Nanobody mutations against a bacterial phosphatidylinositol kinase

The surface this nanobody covers is a patch of strands, loops and helix in the N-terminal half of the target sequence, which comes from a bacterial phosphatidylinositol kinase and may be just one domain of it. Nothing here is measured: the structures are computer models, and every effect on binding is a prediction made from them.

Target sequence: MNRRGKVYYQEALAGHVGQREDGGYVFAYRPEYLAQPAARAVSLTLPLRPEAYESPVLFPFFSGLLAEGNLKELQCRLHRIDPDDDFTRLLKTTRHDVIGAVTVEEEAA

Starting nanobody: QVQLQESGGGLVQAGGSLRLSCAASGSVSSSDTMGWYRQAPGKQREFVAISYGGTTIYAGSVKGRFTISRDNAKNTVYLQMNSLEPEDTAVYYCNVQIDLINYWGQGTQVTVSA

The two are predicted to dock like this:
Amino acid sequence: MNRRGKVYYQEALAGHVGQREDGGYVFAYRPEYLAQPAARAVSLTLPLRPEAYESPVLFPFFSGLLAEGNLKELQCRLHRIDPDDDFTRLLKTTRHDVIGAVTVEEEAA
Amino acid sequence: QVQLQESGGGLVQAGGSLRLSCAASGSVSSSDTMGWYRQAPGKQREFVAISYGGTTIYAGSVKGRFTISRDNAKNTVYLQMNSLEPEDTAVYYCNVQIDLINYWGQGTQVTVSA
């Protein structure tokens, strides 16, 4: 696994998103989150289940968390991020100032 | 990398019992998730039970009837299925999740007759 992010639903750690060495992406809910009666899916496109999701491209829900236009340019400049590197943007720029209940925080190596 | 071998499926009458086994070859830690899923014809694969770090989680439809257990020394997970109902008929798949990656077995058929 190349890099990982912690995915929060409100204040709860819901799961992890990661990029494989081959460039593909994975997302899995944390078992402890799934055990909570009030657990909610982070997206209608990612229903609650214990097995991981796999995709050759960044899951559209997570892409949708990324800023556009002038804010995208500012964030990429301030964080020294390649604007075409959506996964680094996800890890570095979606901890706050995200509309909705879901945030992503880069997991330390 | 990880290869999974299920066994123990078969035909059983309603109310009966079966025990499934799944042996994993390769490196599996006690903190990796091992579990069972099932797929009935024309339906999506659904969660049955998982074992993770000593914690067990069951689908609501099998609670109290099925018991997952794990022998970490043998890298083997078991599913004891009691009070079987015709609705439990499916192909049962072993799953191991390591570093967010799913590994699946080939599946074993369980058929519960009325």

Residues are numbered sequentially along each chain, with no antibody numbering scheme. Mutations are always in the nanobody, and each mutant is built from and compared with the incumbent, the best design so far. The first incumbent is the starting nanobody, which has no reliable placement on the target, so its contacts are unknown.

1. Q: What happens with Ile57 to Phe in CDR2, plus Gln97 to Arg and Leu100 to Tyr in CDR3? A: Computed binding goes down, and the starting design stays. The three larger side chains yield no dependable pose, so no contact explains the loss.

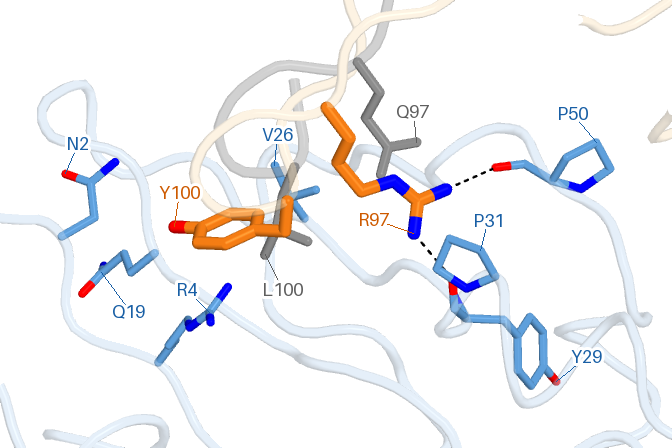
Leu100 to Tyr and Gln97 to Arg, with old side chains gray, new ones orange and target residues, including Arg4, Val26, Tyr29 and Pro50, blue. Each close-up shows one of several predicted models, with close polar atoms joined by dashes; the text counts only contacts that most of the models share.

2. Q: How does Ile57 to Phe fare alone, again with no known contacts to start from? A: It lowers computed binding and is dropped. The pose remains uncertain, but this time the loss belongs to one mutation, perhaps because an aromatic ring is too bulky here.

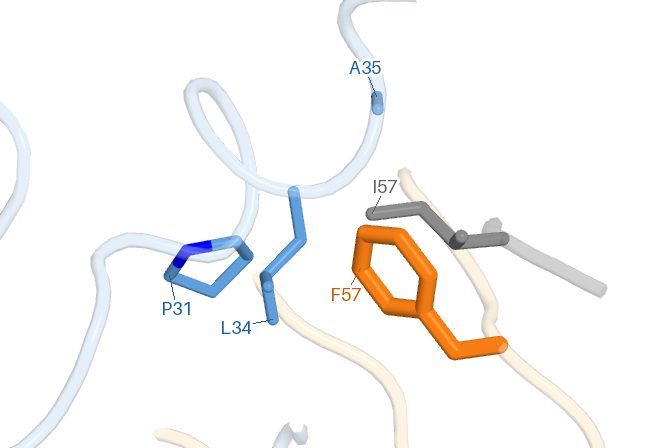
Ile57 to Phe, with target Pro31, Leu34 and Ala35.

3. Q: What about Ile57 to Asn, with Leu100 to Phe and Asn102 to Phe in CDR3? A: Down goes computed binding, leaving the incumbent in place. CDR2 becomes more polar and CDR3 more aromatic, but without a settled pose their effects cannot be separated.

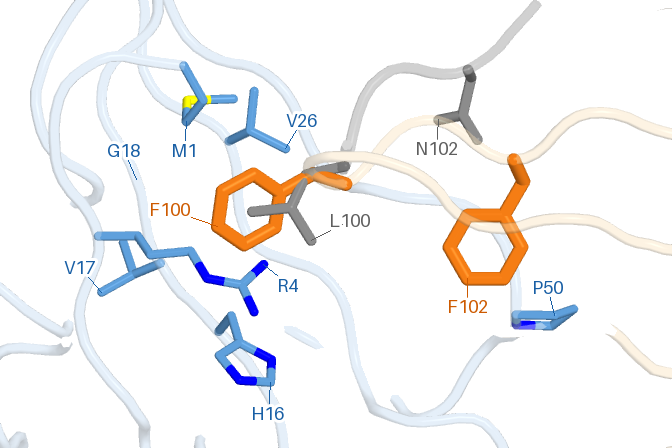
Leu100 to Phe and Asn102 to Phe, with target Met1, His16, Val26 and Pro50 among the residues drawn.

4. Q: What results from pairing Ile57 to Phe with Asn102 to Ser? A: Computed binding falls, and neither mutation is kept. The nanobody still finds no clear position. Phe57 already loses on its own, so this says little about the serine.

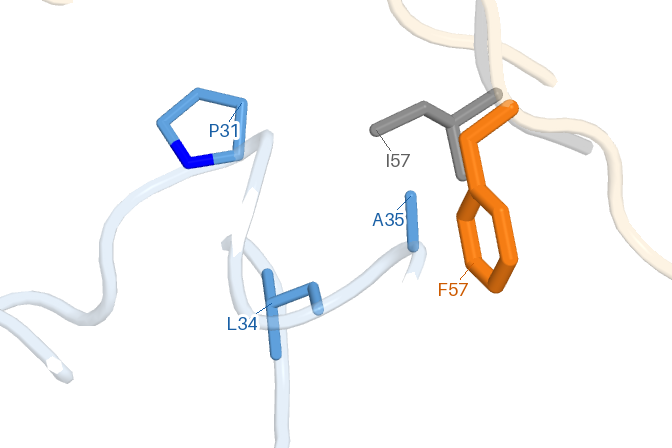
Ile57 to Phe, shown beside target Pro31, Leu34 and Ala35.

5. Q: Tyr52 in CDR2 has no established partner. What does Tyr52 to Lys do? A: Computed binding goes up, and this mutant becomes the incumbent. A credible pose appears, with Lys52 resting against target Pro31 and Glu32 and forming a salt bridge to Glu32. Pairing a positive charge with this helix glutamate probably helps anchor the nanobody.

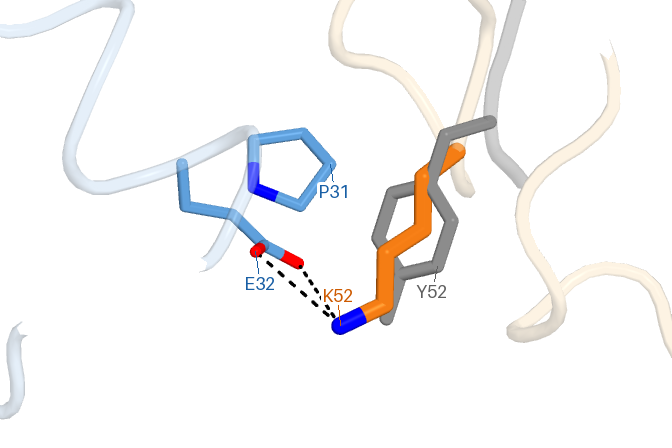
Tyr52 to Lys, with target Pro31 and Glu32.

6. Q: In CDR3, Asp99 forms a salt bridge with target Arg4, while Leu100 lies against target Met1, His16 and Val26. What follows from Asp99 to Leu with Leu100 to Phe? A: Computed binding drops sharply, and the mutant is discarded. The pose is no longer trustworthy. Leucine cannot pair with arginine, and phenylalanine may fit the strand surface poorly, so either could be responsible.

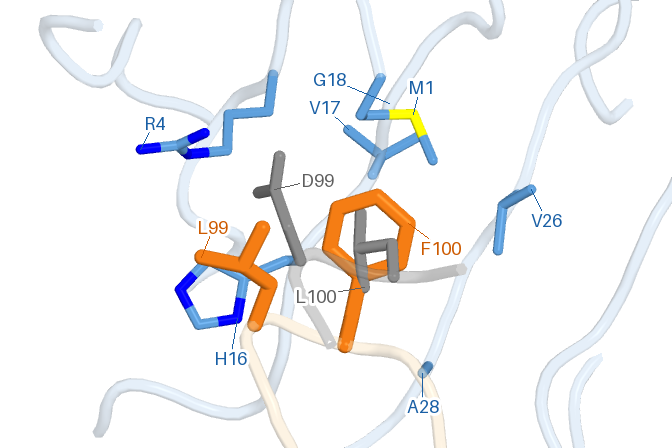
Leu100 to Phe and Asp99 to Leu, with target residues including Met1, Arg4, His16 and Val26.

7. Q: Asn102 only grazes target Ala52 and Glu54. What is the effect of Asn102 to His? A: Computed binding goes down, so Asn102 stays. The placement becomes uncertain, which the loss of such light contacts does not readily explain.

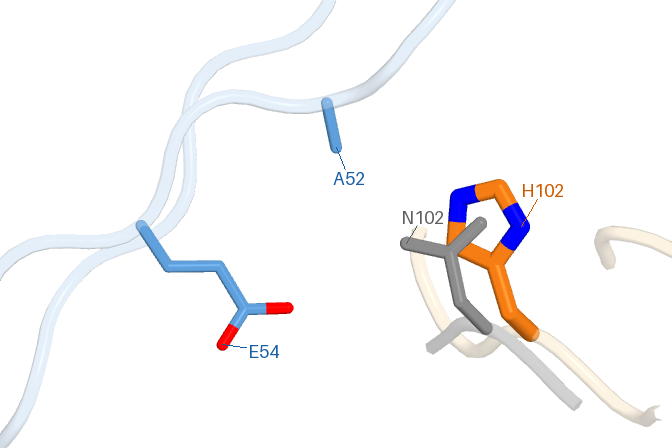
Asn102 to His, with target Ala52 and Glu54.

8. Q: In CDR2, Ile50 touches target Pro31 and Pro50, and Thr55 touches target Pro31 and Glu32. How do Ile50 to Val and Thr55 to Arg fare together? A: There is a large fall in computed binding, and both are rejected. No reliable pose remains. Valine may be too short to span the two prolines, or arginine may crowd the helix despite a charge that complements target Glu32.

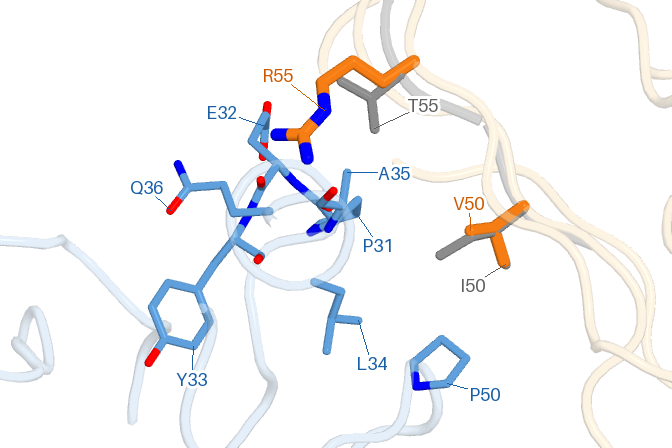
Ile50 to Val and Thr55 to Arg, laid onto the incumbent's pose, with target residues including Pro31, Glu32 and Pro50.

9. Q: Ile57 sits against Leu34 and Ala35 in the target helix. What comes of Ile57 to Gly? A: Computed binding goes down steeply, and the incumbent holds. The model cannot place this mutant with confidence. Removing the side chain probably strips away a useful hydrophobic contact and may also loosen the backbone.

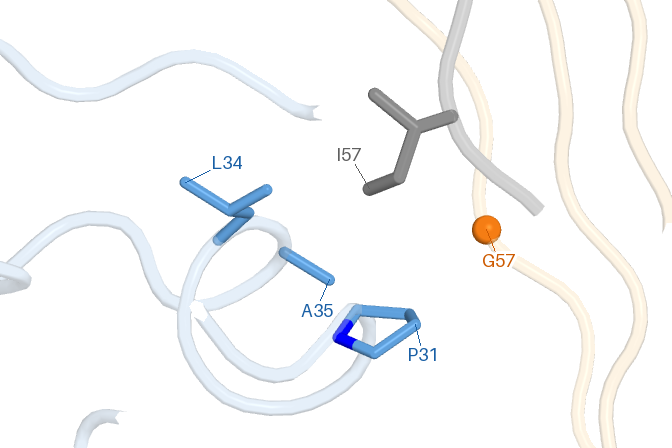
Ile57 to Gly, with target Pro31, Leu34 and Ala35.

10. Q: Lys52 has its salt bridge to target Glu32, Asp99 has one to target Arg4, and Gln97 just brushes target Ala28 and Ala52. What happens with Lys52 to His, Gln97 to Arg and Asp99 to Asn? A: Computed binding rises, and all three are carried forward. His52 keeps contact with target Pro31 and Glu32, now hydrogen bonding to the glutamate. Arg97 lies on target Ala28 and hydrogen bonds to the backbone of target Pro50, while Asn99 scarcely reaches target Arg4. The new backbone bond may help offset the two lost salt bridges, though no single mutation can be credited.

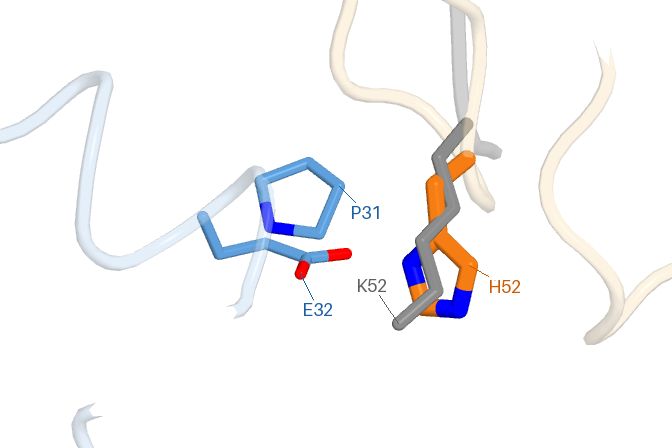
Lys52 to His, with target Pro31 and Glu32.

11. Q: Ile50 and His52 both rest on target Pro31, and His52 hydrogen bonds to target Glu32. What about Ile50 to Glu with His52 to Tyr? A: Computed binding sinks far below the incumbent's, and neither is kept. The pose becomes unreliable. Glu50 likely brings a charge into a nonpolar contact, and Tyr52 restores the residue present before any clear pose emerged.

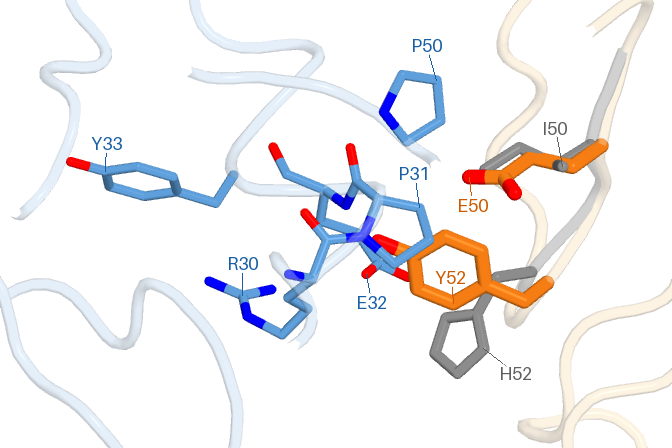
His52 to Tyr and Ile50 to Glu, laid onto the incumbent's pose, with target residues including Pro31, Glu32 and Pro50.

12. Q: Ile57 now touches target Ala35, and Asn102 still skims target Ala52 and Glu54. What do Ile57 to Val and Asn102 to His do together? A: Up goes computed binding, making this the incumbent. Val57 keeps the contact with target Ala35, while His102 settles against target Glu51 and Ala52 and hydrogen bonds to that alanine's backbone. Elsewhere, Ile50 regains target Pro50, and hydrogen bonds form from Arg97 to the target Tyr29 backbone and from Asn99 to target Arg4. His102 lost in mutant 7, so any benefit from it seems to depend on Val57 or the mutations kept from mutant 10.

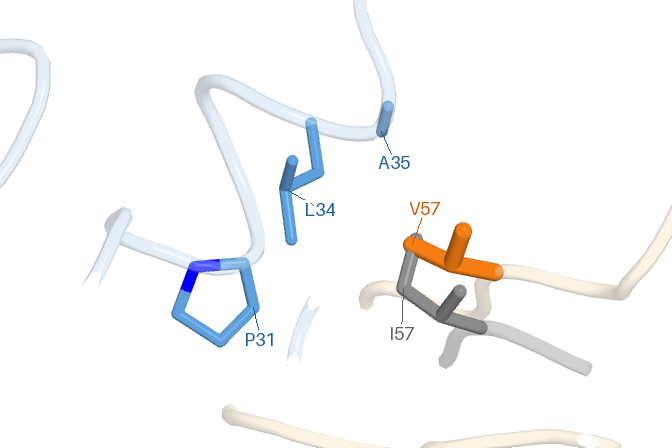
Ile57 to Val, with target Pro31, Leu34 and Ala35.

13. Q: Arg97 lies on target Ala28 and bonds to the backbone of target Tyr29 and Pro50; Asn99 touches target Met1 and bonds to target Arg4. What results from Arg97 to Ile with Asn99 to Tyr? A: Computed binding plunges, and the pair is dropped. No convincing pose survives. Isoleucine's side chain cannot donate hydrogen bonds, and tyrosine may be too large to take over from asparagine.

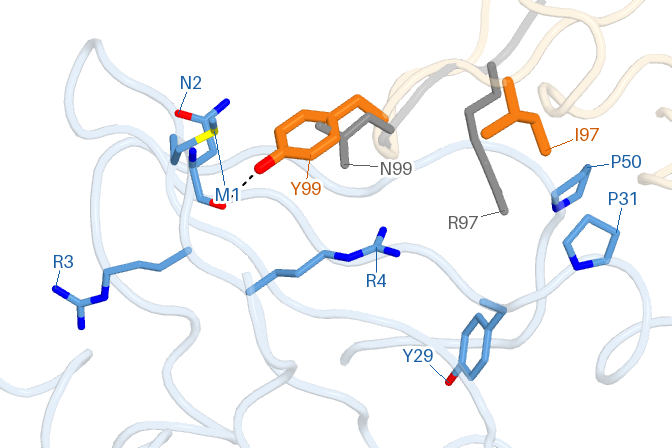
Arg97 to Ile and Asn99 to Tyr, with target residues including Met1, Arg4, Tyr29 and Pro50.

14. Q: Ser29 and Ser31 in CDR1 make no consistent contact with the target. How does Ser29 to Thr with Ser31 to Asp fare? A: Computed binding goes up, and both join the incumbent. Neither new residue has a stable target partner, so the contacts do not explain the gain.

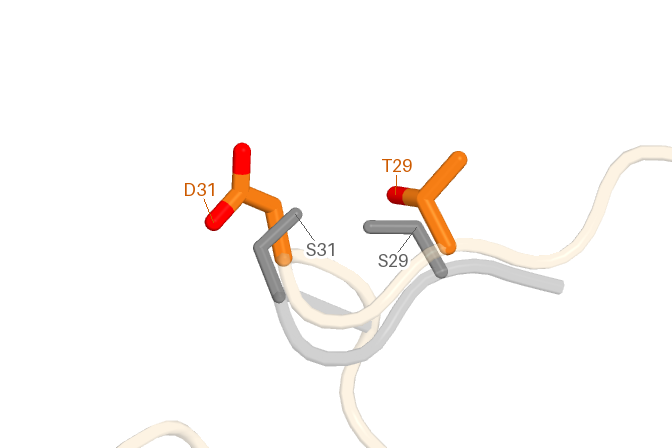
Ser29 to Thr and Ser31 to Asp, with no target residue close enough to be drawn.

15. Q: Thr55 rests on target Glu32, Thr56 lightly touches target Ala35, and Ile101 in CDR3 lies against target Met1 and Arg20. What follows from Thr55 to Ile, Thr56 to Leu and Ile101 to Glu? A: Computed binding takes a steep fall, and all three are rejected. Ile55 still meets target Glu32, but Leu56 has no regular partner and Glu101 hardly reaches target Arg20. Trp104 gains contact with target Glu51, while Thr33 loses target Pro31 and Asn99 loses target Met1 and Arg4. Trading hydrophobic packing for a salt bridge that never forms is one plausible cause.

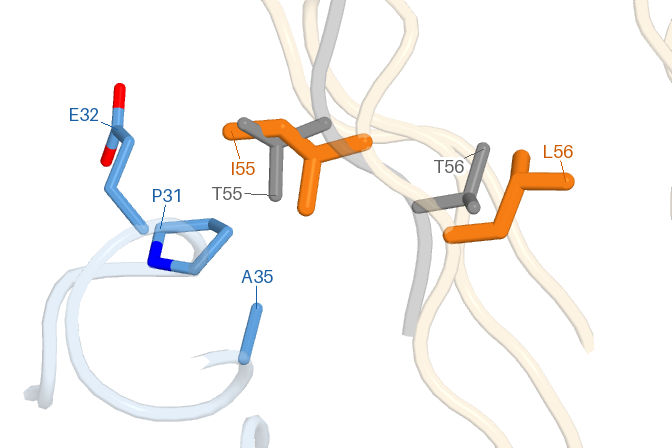
Thr55 to Ile and Thr56 to Leu, with target Pro31, Glu32 and Ala35.

16. Q: Thr33 in CDR1 touches target Pro31, and Leu100 covers target Met1, His16, Val17 and Val26. What about Thr33 to Arg with Leu100 to Thr? A: The mutant is far down in computed binding and is set aside. Its placement is unclear. Arginine may crowd the proline, and the smaller, more polar threonine probably covers less of the strand surface.

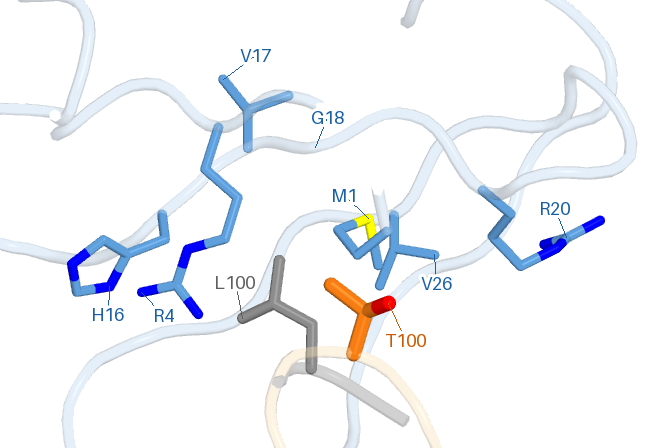
Leu100 to Thr, laid onto the incumbent's pose, with target residues including Met1, His16, Val17 and Val26.

17. Q: Asn99 touches target Met1 and bonds to target Arg4, and Leu100 keeps the same partners. What happens with Asn99 to Lys and Leu100 to Tyr? A: Computed binding goes down a long way, so the incumbent stands. Lys99 has no lasting contact, possibly because target Arg4 repels it. Tyr100 retains target Met1 and Val26 but trades His16 and Val17 for Phe27 and Ala28. Ile101 loses target Met1 and Arg20, and His102 stops packing against target Ala52, suggesting that CDR3 shifts.

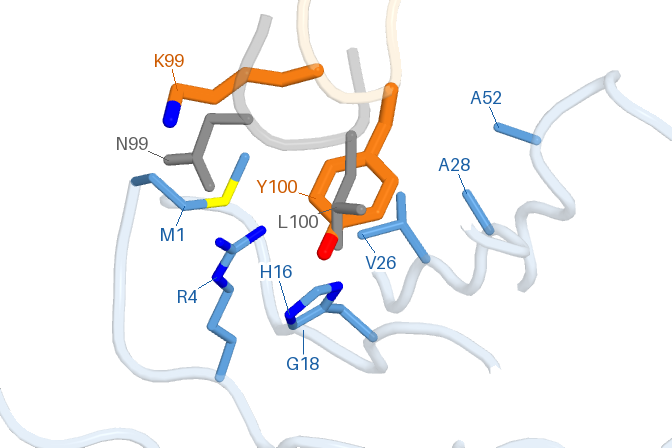
Leu100 to Tyr and Asn99 to Lys, with target residues including Met1, Arg4, His16, Val26 and Ala28.

The best design overall is mutant 14, with a confidently modelled interface and computed binding far above the start. It carries Ser29 to Thr, Ser31 to Asp, Tyr52 to His, Ile57 to Val, Gln97 to Arg, Asp99 to Asn and Asn102 to His.

Final nanobody: QVQLQESGGGLVQAGGSLRLSCAASGSVTSDDTMGWYRQAPGKQREFVAISHGGTTVYAGSVKGRFTISRDNAKNTVYLQMNSLEPEDTAVYYCNVRINLIHYWGQGTQVTVSA

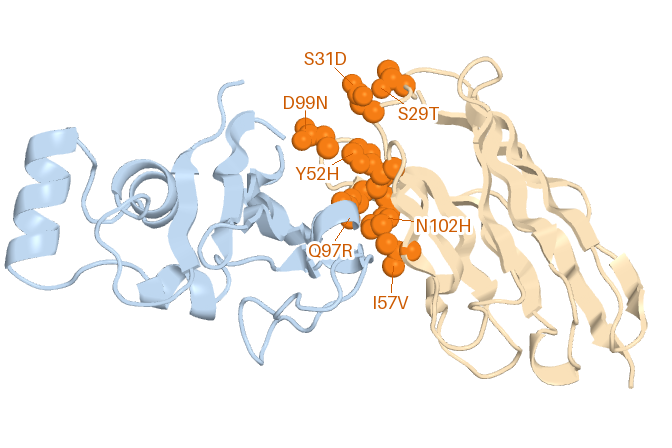
The whole final complex, with the target pale blue, the nanobody pale orange and side chains that differ from the start as orange spheres.

At the target helix, the predictions favor histidine or lysine at nanobody position 52 as a partner for target Glu32, and valine or isoleucine at 57 against target Ala35. Nanobody Thr33, Ile50 and Thr55 complete this contact around target Pro31 and Glu32, while framework Phe47 and Tyr37 meet target Pro50 and Glu51.

In CDR3, they favor aliphatic Leu100 and Ile101 over target Met1 and the neighboring strands, asparagine or aspartate at 99 facing target Arg4, and Arg97 donating hydrogen bonds to the target backbone. His102 adds another backbone bond, but is favored only alongside other mutations.

The clearest predicted choices to avoid in the nanobody are tyrosine at 52 and phenylalanine or glycine at 57. The predictions also disfavor charge at 33, 50, 55 or 101, isoleucine at 97, leucine, tyrosine or lysine at 99, and an aromatic residue or threonine at 100, though each of these is tested only in combination.